The target, a bacterial protein with a PadR transcription regulator N-terminal domain, has the sequence: MKLLTRSEEFVLLAVWRLQEDAYSLSIRDMLSEITGYEWSLGSVYTPLERLEKKRLLRSSLSNSTPERGGRKKRIYELTRLGREELLNIRAVEQQMWAGVNDAALAGGLA

The starting binder, a 66-residue minibinder, has the sequence: HNLSELSKPELEELEKIIEDAIHDVSEIAYEERESGNGNAKIKEILLDIMDELYVLLEEVKKAKAQ

A model of the two together, with the target as the first chain:
């Protein structure tokens, strides 16, 4: 499988972290808060679409009964392949970081 | 477009309406993607609409917090 884009990696991880509450708004909000970058709904939708086409995510309309006539949300979750890809991403990142001296990298930065 | 004229209960109602609209447009965009008959230009417009609704949602939340 080709390397995911950074956006795809972040969205995949956000879906895992949000568990049963991963939908476009909650994903956008989490990513904006954690990364410090402003994510738009359009910028979240594109990687969600690509990840689902790659079968790393799946989605369904929520099964909960709508309260007071509310809308069902499209909830995303990782497939088995998506979970394996997350673990592979972490393993590759750990190997890249293994040669990095954190103290030297941070030295002289105030 | 003057949110300062709305009461807190009215702002809460507007917030829910906008959230529902975002979900509806998101589902229309999802269906456009899945149909195989989808028009890429229409999908792009739908995504732009979602983002404009999101901007309005944030403005309503700001007004509600004041």
């Amino acid at each position: 499988m080709k390397l995911l884009t950074r956006s795809e990696e972040f969205v995949l991880l956000a879906v895992w972290r949000l568990q049963e509450d991963a939908y476009s708004l909650s994903i956008r909000d989490m990513l904006s808060e954690i990364t410090g970058y402003e994510w738009s709904l359009g910028s979240v939708y594109t990687p969600l679409e690509r990840l689902e086409k790659k079968r790393l995510l799946r989605s369904s309309l929520s099964n909960s009964t709508p309260e007071r006539g509310g809308r069902k949300k499209r909830i995303y979750e990782l497939t088995r392949l998506g979970r394996e890809e997350l673990l592979n991403i972490r393993a590759v990142e750990q190997q890249m970081w293994a040669g990095v001296n954190d103290a030297a990298l941070a030295g002289g930065l105030a | 477009h003057n949110l300062s004229e709305l009461s807190k209960p009215e702002l809460e109602e507007l917030e829910k309406i906008i959230e529902d609209a975002i979900h509806d447009v998101s589902e229309i965009a999802y269906e456009e993607r899945e149909s195989g008959n989808g028009n890429a230009k229409i999908k792009e417009i739908l995504l732009d609409i979602m983002d404009e609704l999101y901007v309005l949602l944030e403005e309503v939340k700001k007004a509600k917090a004041q």

The site spans helical target residues, including Leu25, Arg28, Leu41, Tyr45, Glu49 and Glu52, the loop from Arg68 to Lys73, and Arg74 on a strand. The binder meets it with two helices: helix 1 runs past the loop, Arg74 and Tyr45, while helix 2 lies against Arg28, Leu41 and Gly42. All structures and binding effects described here are computed, not measured.

Once the binder's aspartate 20 to asparagine and tyrosine 54 to glycine swaps are considered, binding is expected to increase over the starting design. On helix 1, Asn20 gives up a salt bridge to target Arg71 but hydrogen bonds to the backbone of Gly69 and Arg71. On helix 2, Gly54 sheds the tyrosine's packing against target Leu25, Arg28 and Leu41 and its hydrogen bond to Arg28, while binder Leu57 reaches Leu25. Neither swap can be credited alone, and together they form the current lead.

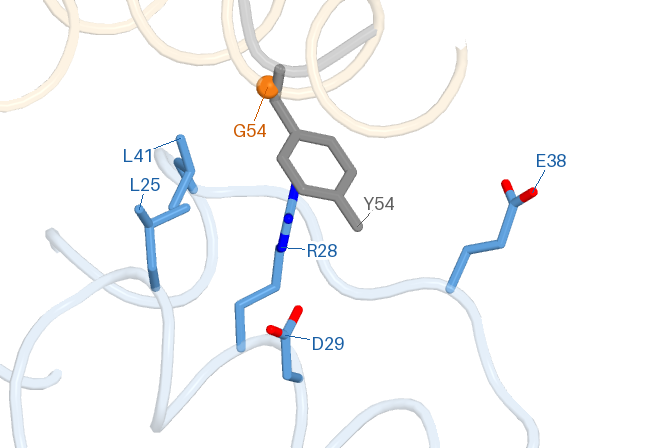
Tyrosine 54 to glycine near target Leu25, Arg28 and Leu41, with the old side chain in gray, the new in orange and target residues in blue. The close-ups each come from a single predicted structure, whose polar contacts are dashed; a bond that most other predictions lack is treated as absent in the text.

With glycine 54 to glutamate, affinity is predicted to fall below that of the current lead. Glu54 gains a salt bridge to target Arg28 and a hydrogen bond to the Leu41 backbone, but binder Leu57 loses Leu25. A long side chain here may keep helix 2 from settling against the target.

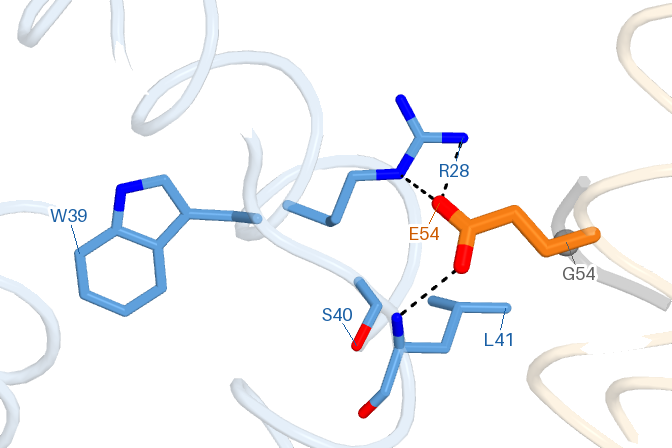
Glycine 54 to glutamate beside target Arg28, Ser40 and Leu41.

The predicted outcome of alanine 29 to leucine is an improvement, and the swap is carried forward. Both residues, on helix 1, rest against target Tyr45, but leucine plausibly covers more of the ring. Binder Met50 also gains contact with target Leu41, although binder Tyr30 loses its links to Tyr45 and Glu52.

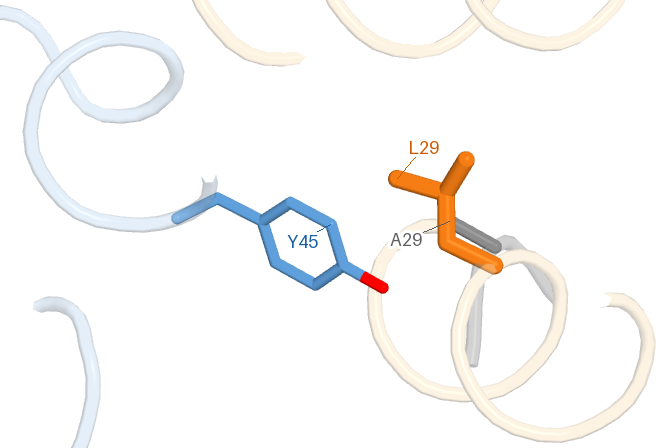
Alanine 29 to leucine beside target Tyr45.

Arginine 33 to leucine and leucine 47 to glutamate, placed in the current lead, shift modelled binding unfavorably. Leu33 on helix 1 still touches target Glu49 but loses the salt bridge to Glu52 and contact with Lys53. Glu47 on helix 2 only grazes target Tyr45, where leucine packs. Either mismatch could be responsible, and new hydrogen bonds from binder Ser26 and Tyr30 apparently do not compensate.

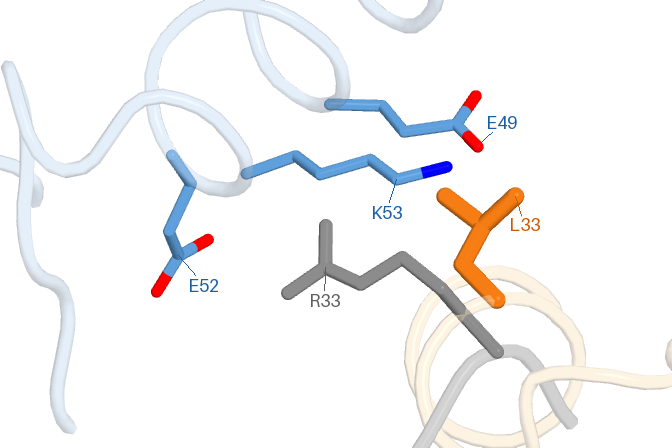
Arginine 33 to leucine near target Glu49, Glu52 and Lys53.

For the design with glutamate 19 to glutamine and glutamate 27 to lysine, binding is expected to decrease sharply. The complex cannot be modelled reliably. In the current lead, helix 1 residue Glu19 only brushes target Leu25, whereas Glu27 pairs with target Arg74. Charge reversal opposite that arginine is the likelier cause, though it is not tested alone.

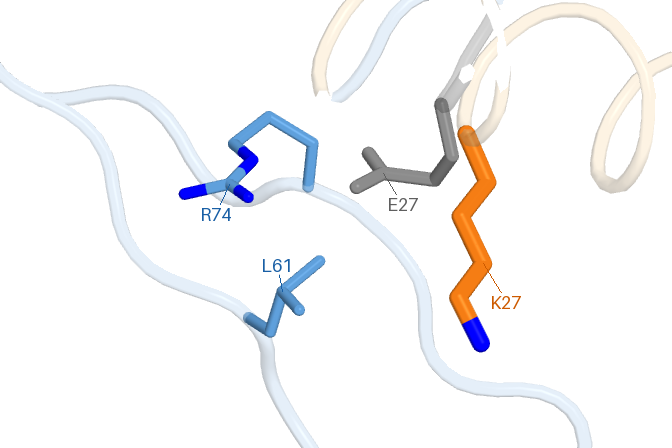
Glutamate 27 to lysine near target Leu61 and Arg74.

In the event of histidine 23 to lysine and aspartate 51 to glutamate, predicted affinity drops steeply. Again no dependable binding arrangement emerges. His23 on helix 1 normally lies against target Arg71 and Lys73, which could repel a lysine. Asp51 on helix 2 hydrogen bonds to target Ser40 and the Gly42 backbone, a geometry that a longer side chain might miss.

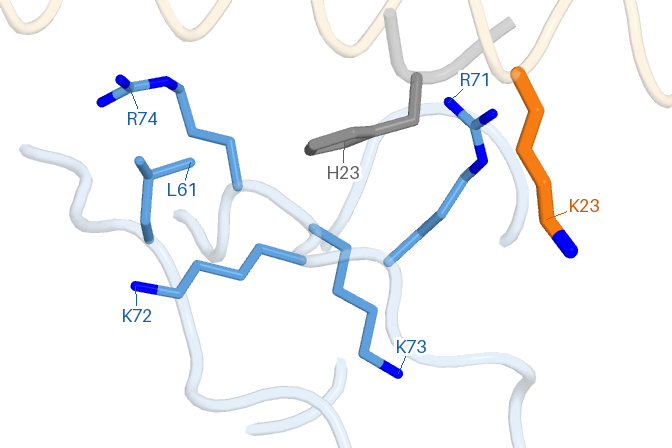
Histidine 23 to lysine beside target Arg71, Lys72, Lys73 and Arg74.

The computed result of leucine 29 to valine, tyrosine 30 to leucine and arginine 33 to alanine is a large loss. The binder's placement becomes uncertain. These swaps shrink three helix 1 side chains that engage target Tyr45, Arg74 and Glu52, respectively, and their separate effects cannot be resolved.

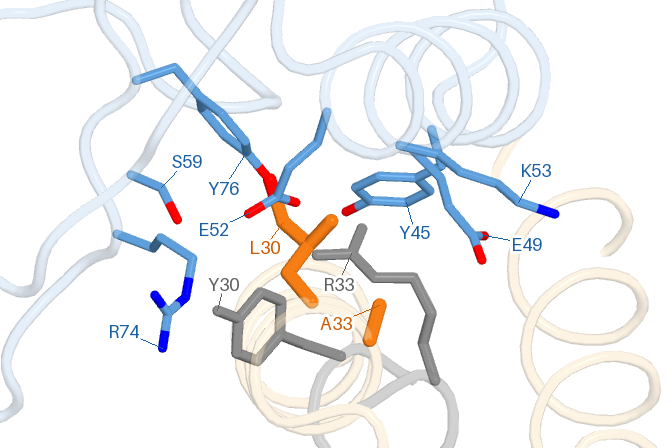
Tyrosine 30 to leucine and arginine 33 to alanine near target Tyr45, Glu52 and Arg74.

Tyrosine 30 to aspartate together with lysine 61 to leucine shifts predicted binding strongly downward. Asp30 forms a salt bridge with target Arg74 and a hydrogen bond with Tyr45, but lacks the aromatic ring. On helix 2, position 61 loses its salt bridge to target Asp29, along with an unfavorable approach to Arg28. Binder Asn20 and Arg33 also let go of target Gly69 and Lys53, so a new charge pair does not ensure a better interface.

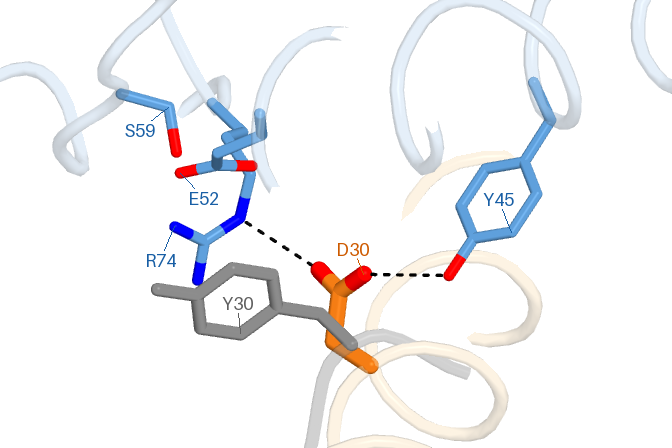
Tyrosine 30 to aspartate near target Tyr45, Glu52 and Arg74.

With methionine 50 to leucine, binding is expected to stay about level, and the current lead is retained. Either hydrophobic side chain on helix 2 packs against target Leu41. A backbone hydrogen bond from binder Leu29 to target Tyr45 appears, without evident benefit.

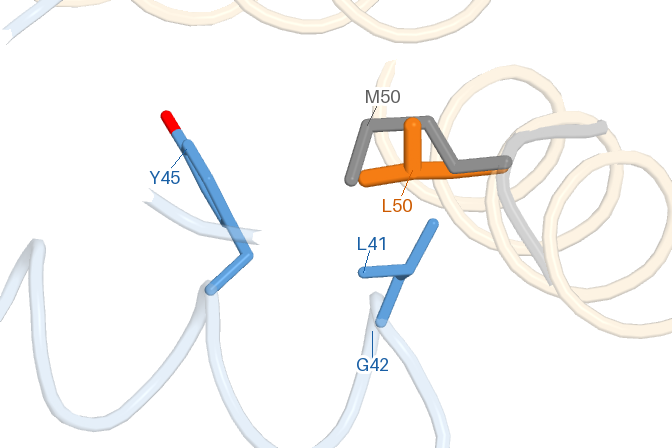
Methionine 50 to leucine near target Leu41, Gly42 and Tyr45.

Given lysine 16 to glutamate and lysine 43 to valine, affinity is predicted to decrease. Glu16 turns a like-charge encounter with target Arg68 into a salt bridge, but Val43 on helix 2 abandons the salt bridge to target Glu49, and binder Arg33 loses Lys53. The pairing with Glu49 may be worth more than one with a potentially mobile loop arginine.

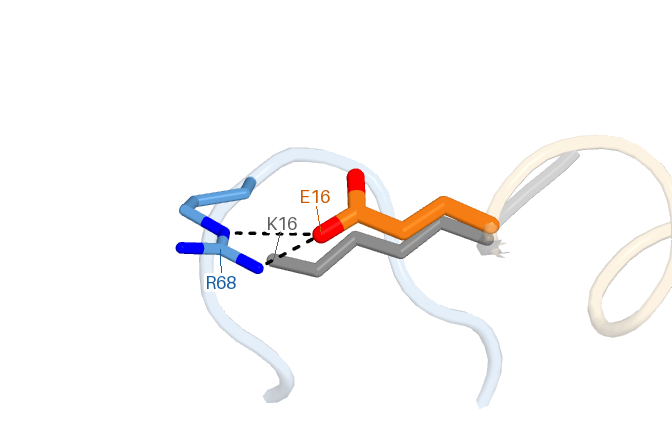
Lysine 16 to glutamate beside target Arg68.

The modelled outcome of leucine 47 to phenylalanine is a large loss of binding. Phe47 still contacts target Tyr45, and the only contact lost is between binder His23 and target Lys73. This hardly explains the size of the effect, although the rigid ring may fit poorly where leucine sits comfortably.

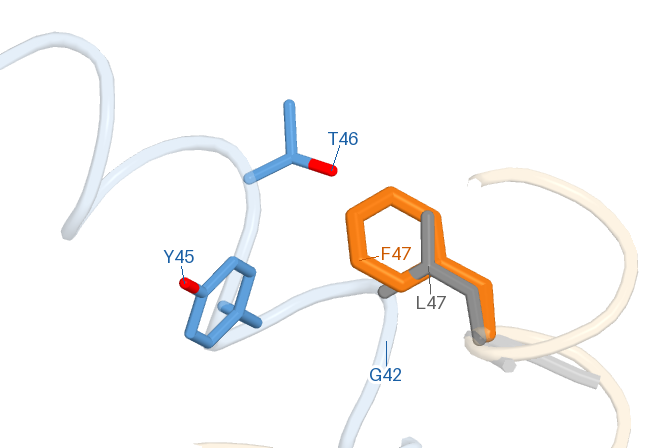
Leucine 47 to phenylalanine near target Gly42, Tyr45 and Thr46.

Isoleucine 22 to histidine, leucine 29 to tyrosine and glutamate 58 to serine, added to the current lead, greatly weaken predicted binding. His22 places a polar ring from helix 1 against target Leu25 and Leu41. Tyr29 stays on target Tyr45 and hydrogen bonds to Glu49, while Ser58 on helix 2 forfeits a salt bridge to target Arg28. Binder Met50 and Asp51 lose Leu41 and Ser40, suggesting a disturbed core, but no single swap can be blamed.

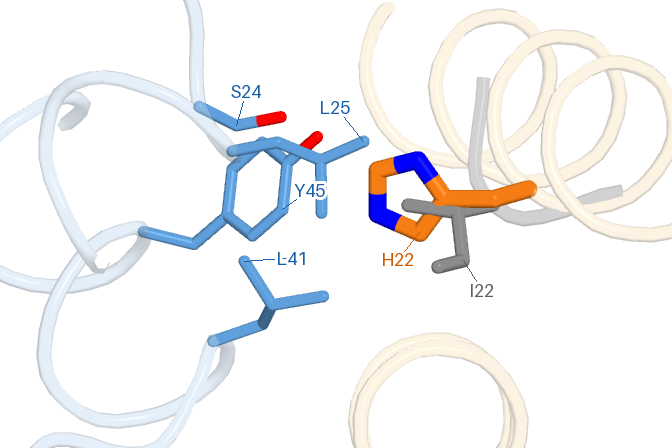
Isoleucine 22 to histidine near target Leu25, Leu41 and Tyr45.

Once asparagine 20 to glutamine, aspartate 24 to serine and tyrosine 30 to lysine are introduced, binding is expected to fall sharply. No trustworthy model of the complex results. The swaps lengthen the side chain that bonds to the target's loop backbone, remove the acidic partner of target Arg71 and put a positive charge near Arg74. Any of these could contribute.

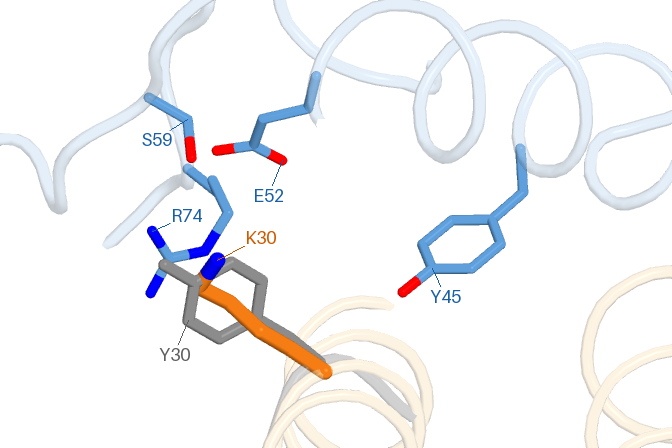
Tyrosine 30 to lysine near target Tyr45, Glu52 and Arg74.

With aspartate 51 to asparagine, predicted affinity stays about the same, so the current lead stands. Asn51 keeps the hydrogen bonds to target Ser40 and the Gly42 backbone and adds one to the Leu41 backbone. A short polar side chain seems sufficient here, charged or not.

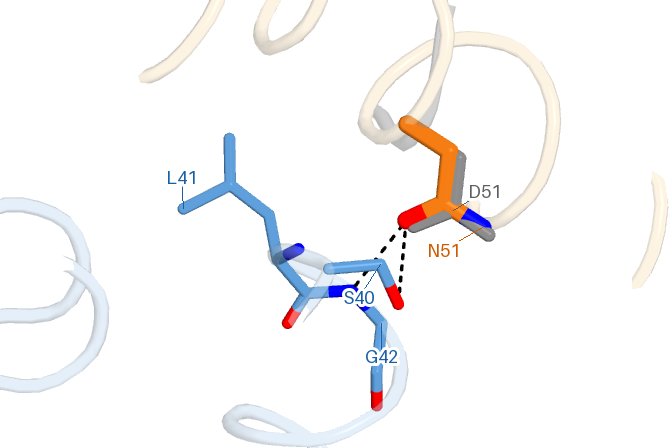
Aspartate 51 to asparagine beside target Ser40, Leu41 and Gly42.

The expected effect of tyrosine 30 to glutamate is weaker binding. Glu30 still lies against target Arg74 but brings its negative charge close to Glu52, and binder Arg33 loses Lys53. With opposite target charges on either side, this position may be better served by a neutral aromatic ring.

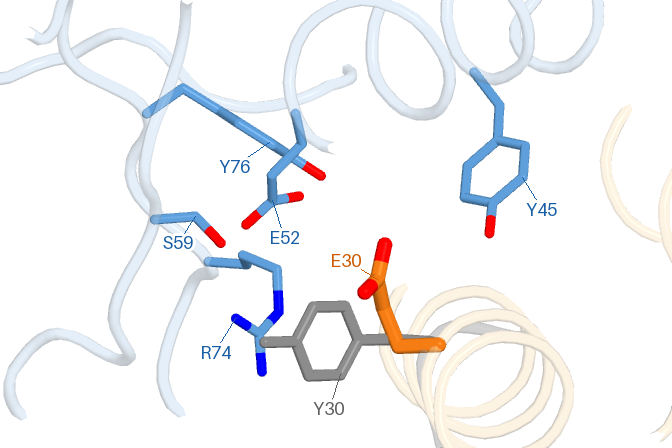
Tyrosine 30 to glutamate near target Tyr45, Glu52 and Arg74.

Glutamate 19 to lysine, methionine 50 to leucine and aspartate 51 to asparagine together shift predicted binding favorably, and this design becomes the current lead. Lys19 merely skims target Leu25, as glutamate does, while Leu50 and Asn51 preserve the contacts with target Leu41, Ser40 and Gly42. Binder Leu29 gains a backbone hydrogen bond to Tyr45, and His23 loses Lys73. The swaps at 50 and 51 each make little difference alone, so the gain may come from Lys19 or from the combination. The contacts do not settle which.

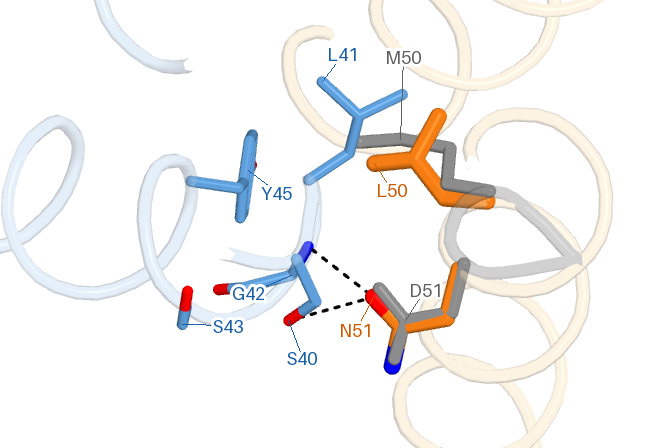
Aspartate 51 to asparagine and methionine 50 to leucine near target Ser40, Leu41, Gly42 and Tyr45.

In the serine 26 to valine design, binding is expected to increase, and the swap joins the current lead. Val26 makes only glancing contact with target Ser24, Tyr45 and, newly, Arg74. Nearby, binder Ile22 gains target Leu25 and His23 gains Tyr23 and Lys73, although hydrogen bonds from His23 to the Lys72 backbone and from Leu29 to Tyr45 disappear. The small nonpolar group may help helix 1 seat more snugly.

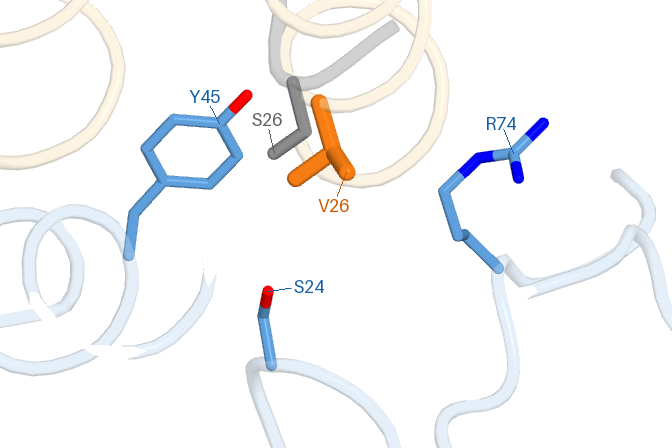
Serine 26 to valine near target Ser24, Tyr45 and Arg74.

In the event of isoleucine 22 to phenylalanine, leucine 29 to isoleucine and leucine 50 to glutamine, modelled affinity declines steeply. All three positions keep their target partners, but binder Asn51 loses Ser40 and Leu57 loses Leu25. Added bulk at 22, altered branching at 29 or a polar amide against target Leu41 could each spoil the fit.

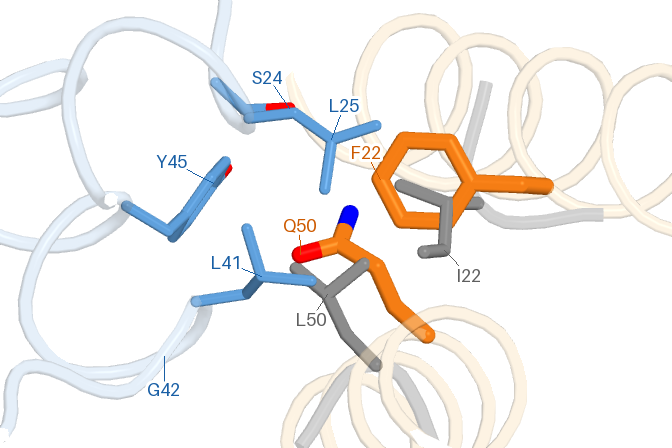
Isoleucine 22 to phenylalanine and leucine 50 to glutamine near target Leu25, Leu41 and Tyr45.

The predicted outcome of lysine 16 to valine and glutamate 34 to arginine is essentially no change, and neither swap is kept. Position 16 gives up only a faint contact with target Arg68, and position 34 has no lasting target contact with either residue. Both appear peripheral.

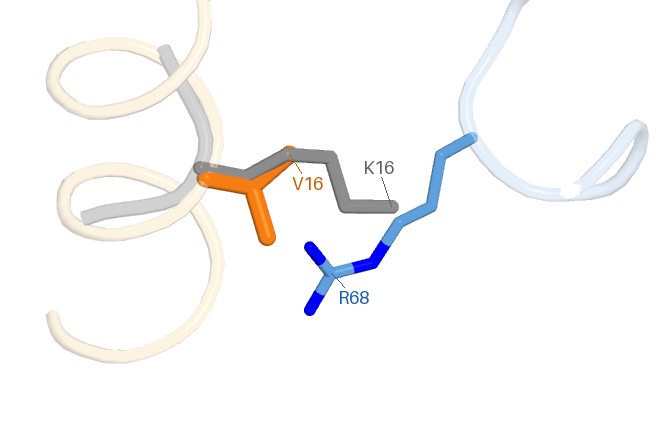
Lysine 16 to valine near target Arg68.

The best design overall is the one completed by serine 26 to valine, which also carries Lys19, Asn20, Leu29, Leu50, Asn51 and Gly54. It is predicted to bind far better than the starting design, with a confidently modelled interface.

Its sequence is: HNLSELSKPELEELEKIIKNAIHDVVEILYEERESGNGNAKIKEILLDILNELGVLLEEVKKAKAQ

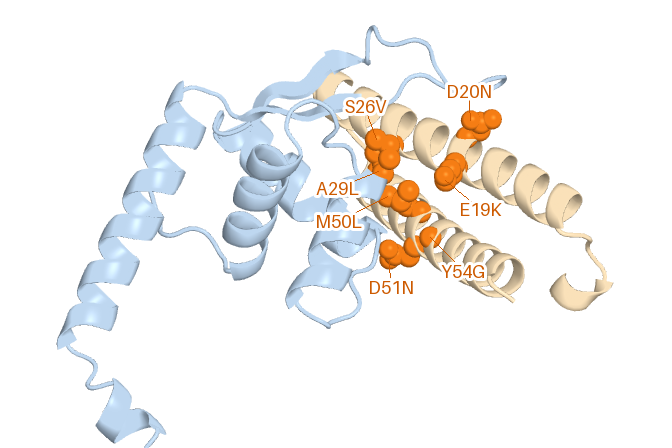
The final complex, with the target in pale blue, the binder in pale orange and side chains that differ from the start as orange spheres.

The predictions favor a core of moderately sized nonpolar side chains: binder Ile22, Leu50 and Leu57 against target Leu25 and Leu41, and Leu29 and Leu47 against target Tyr45, with Val26 alongside. They favor keeping position 54 very small, and a short polar residue at 51 for target Ser40 and the Gly42 backbone. Toward the target's basic loop and strand, the preferred binder residues are Asn20 and His23 at Arg71 and an aromatic Tyr30 at Arg74.

Around this core, the favored designs retain complementary charges: binder Asp24, Glu27 and Glu58 face target Arg71, Arg74 and Arg28, while binder Arg33, Lys43 and Lys61 face target Glu52, Glu49 and Asp29. Evidence for these pairs comes from combined swaps, so their individual weights are uncertain. Single swaps argue against phenylalanine at 47 and glutamate at 30 or 54. Combined swaps suggest also avoiding polar or bulky groups in the core and lysines facing the target's basic patch. An extra salt bridge is not, by itself, enough to improve predicted binding.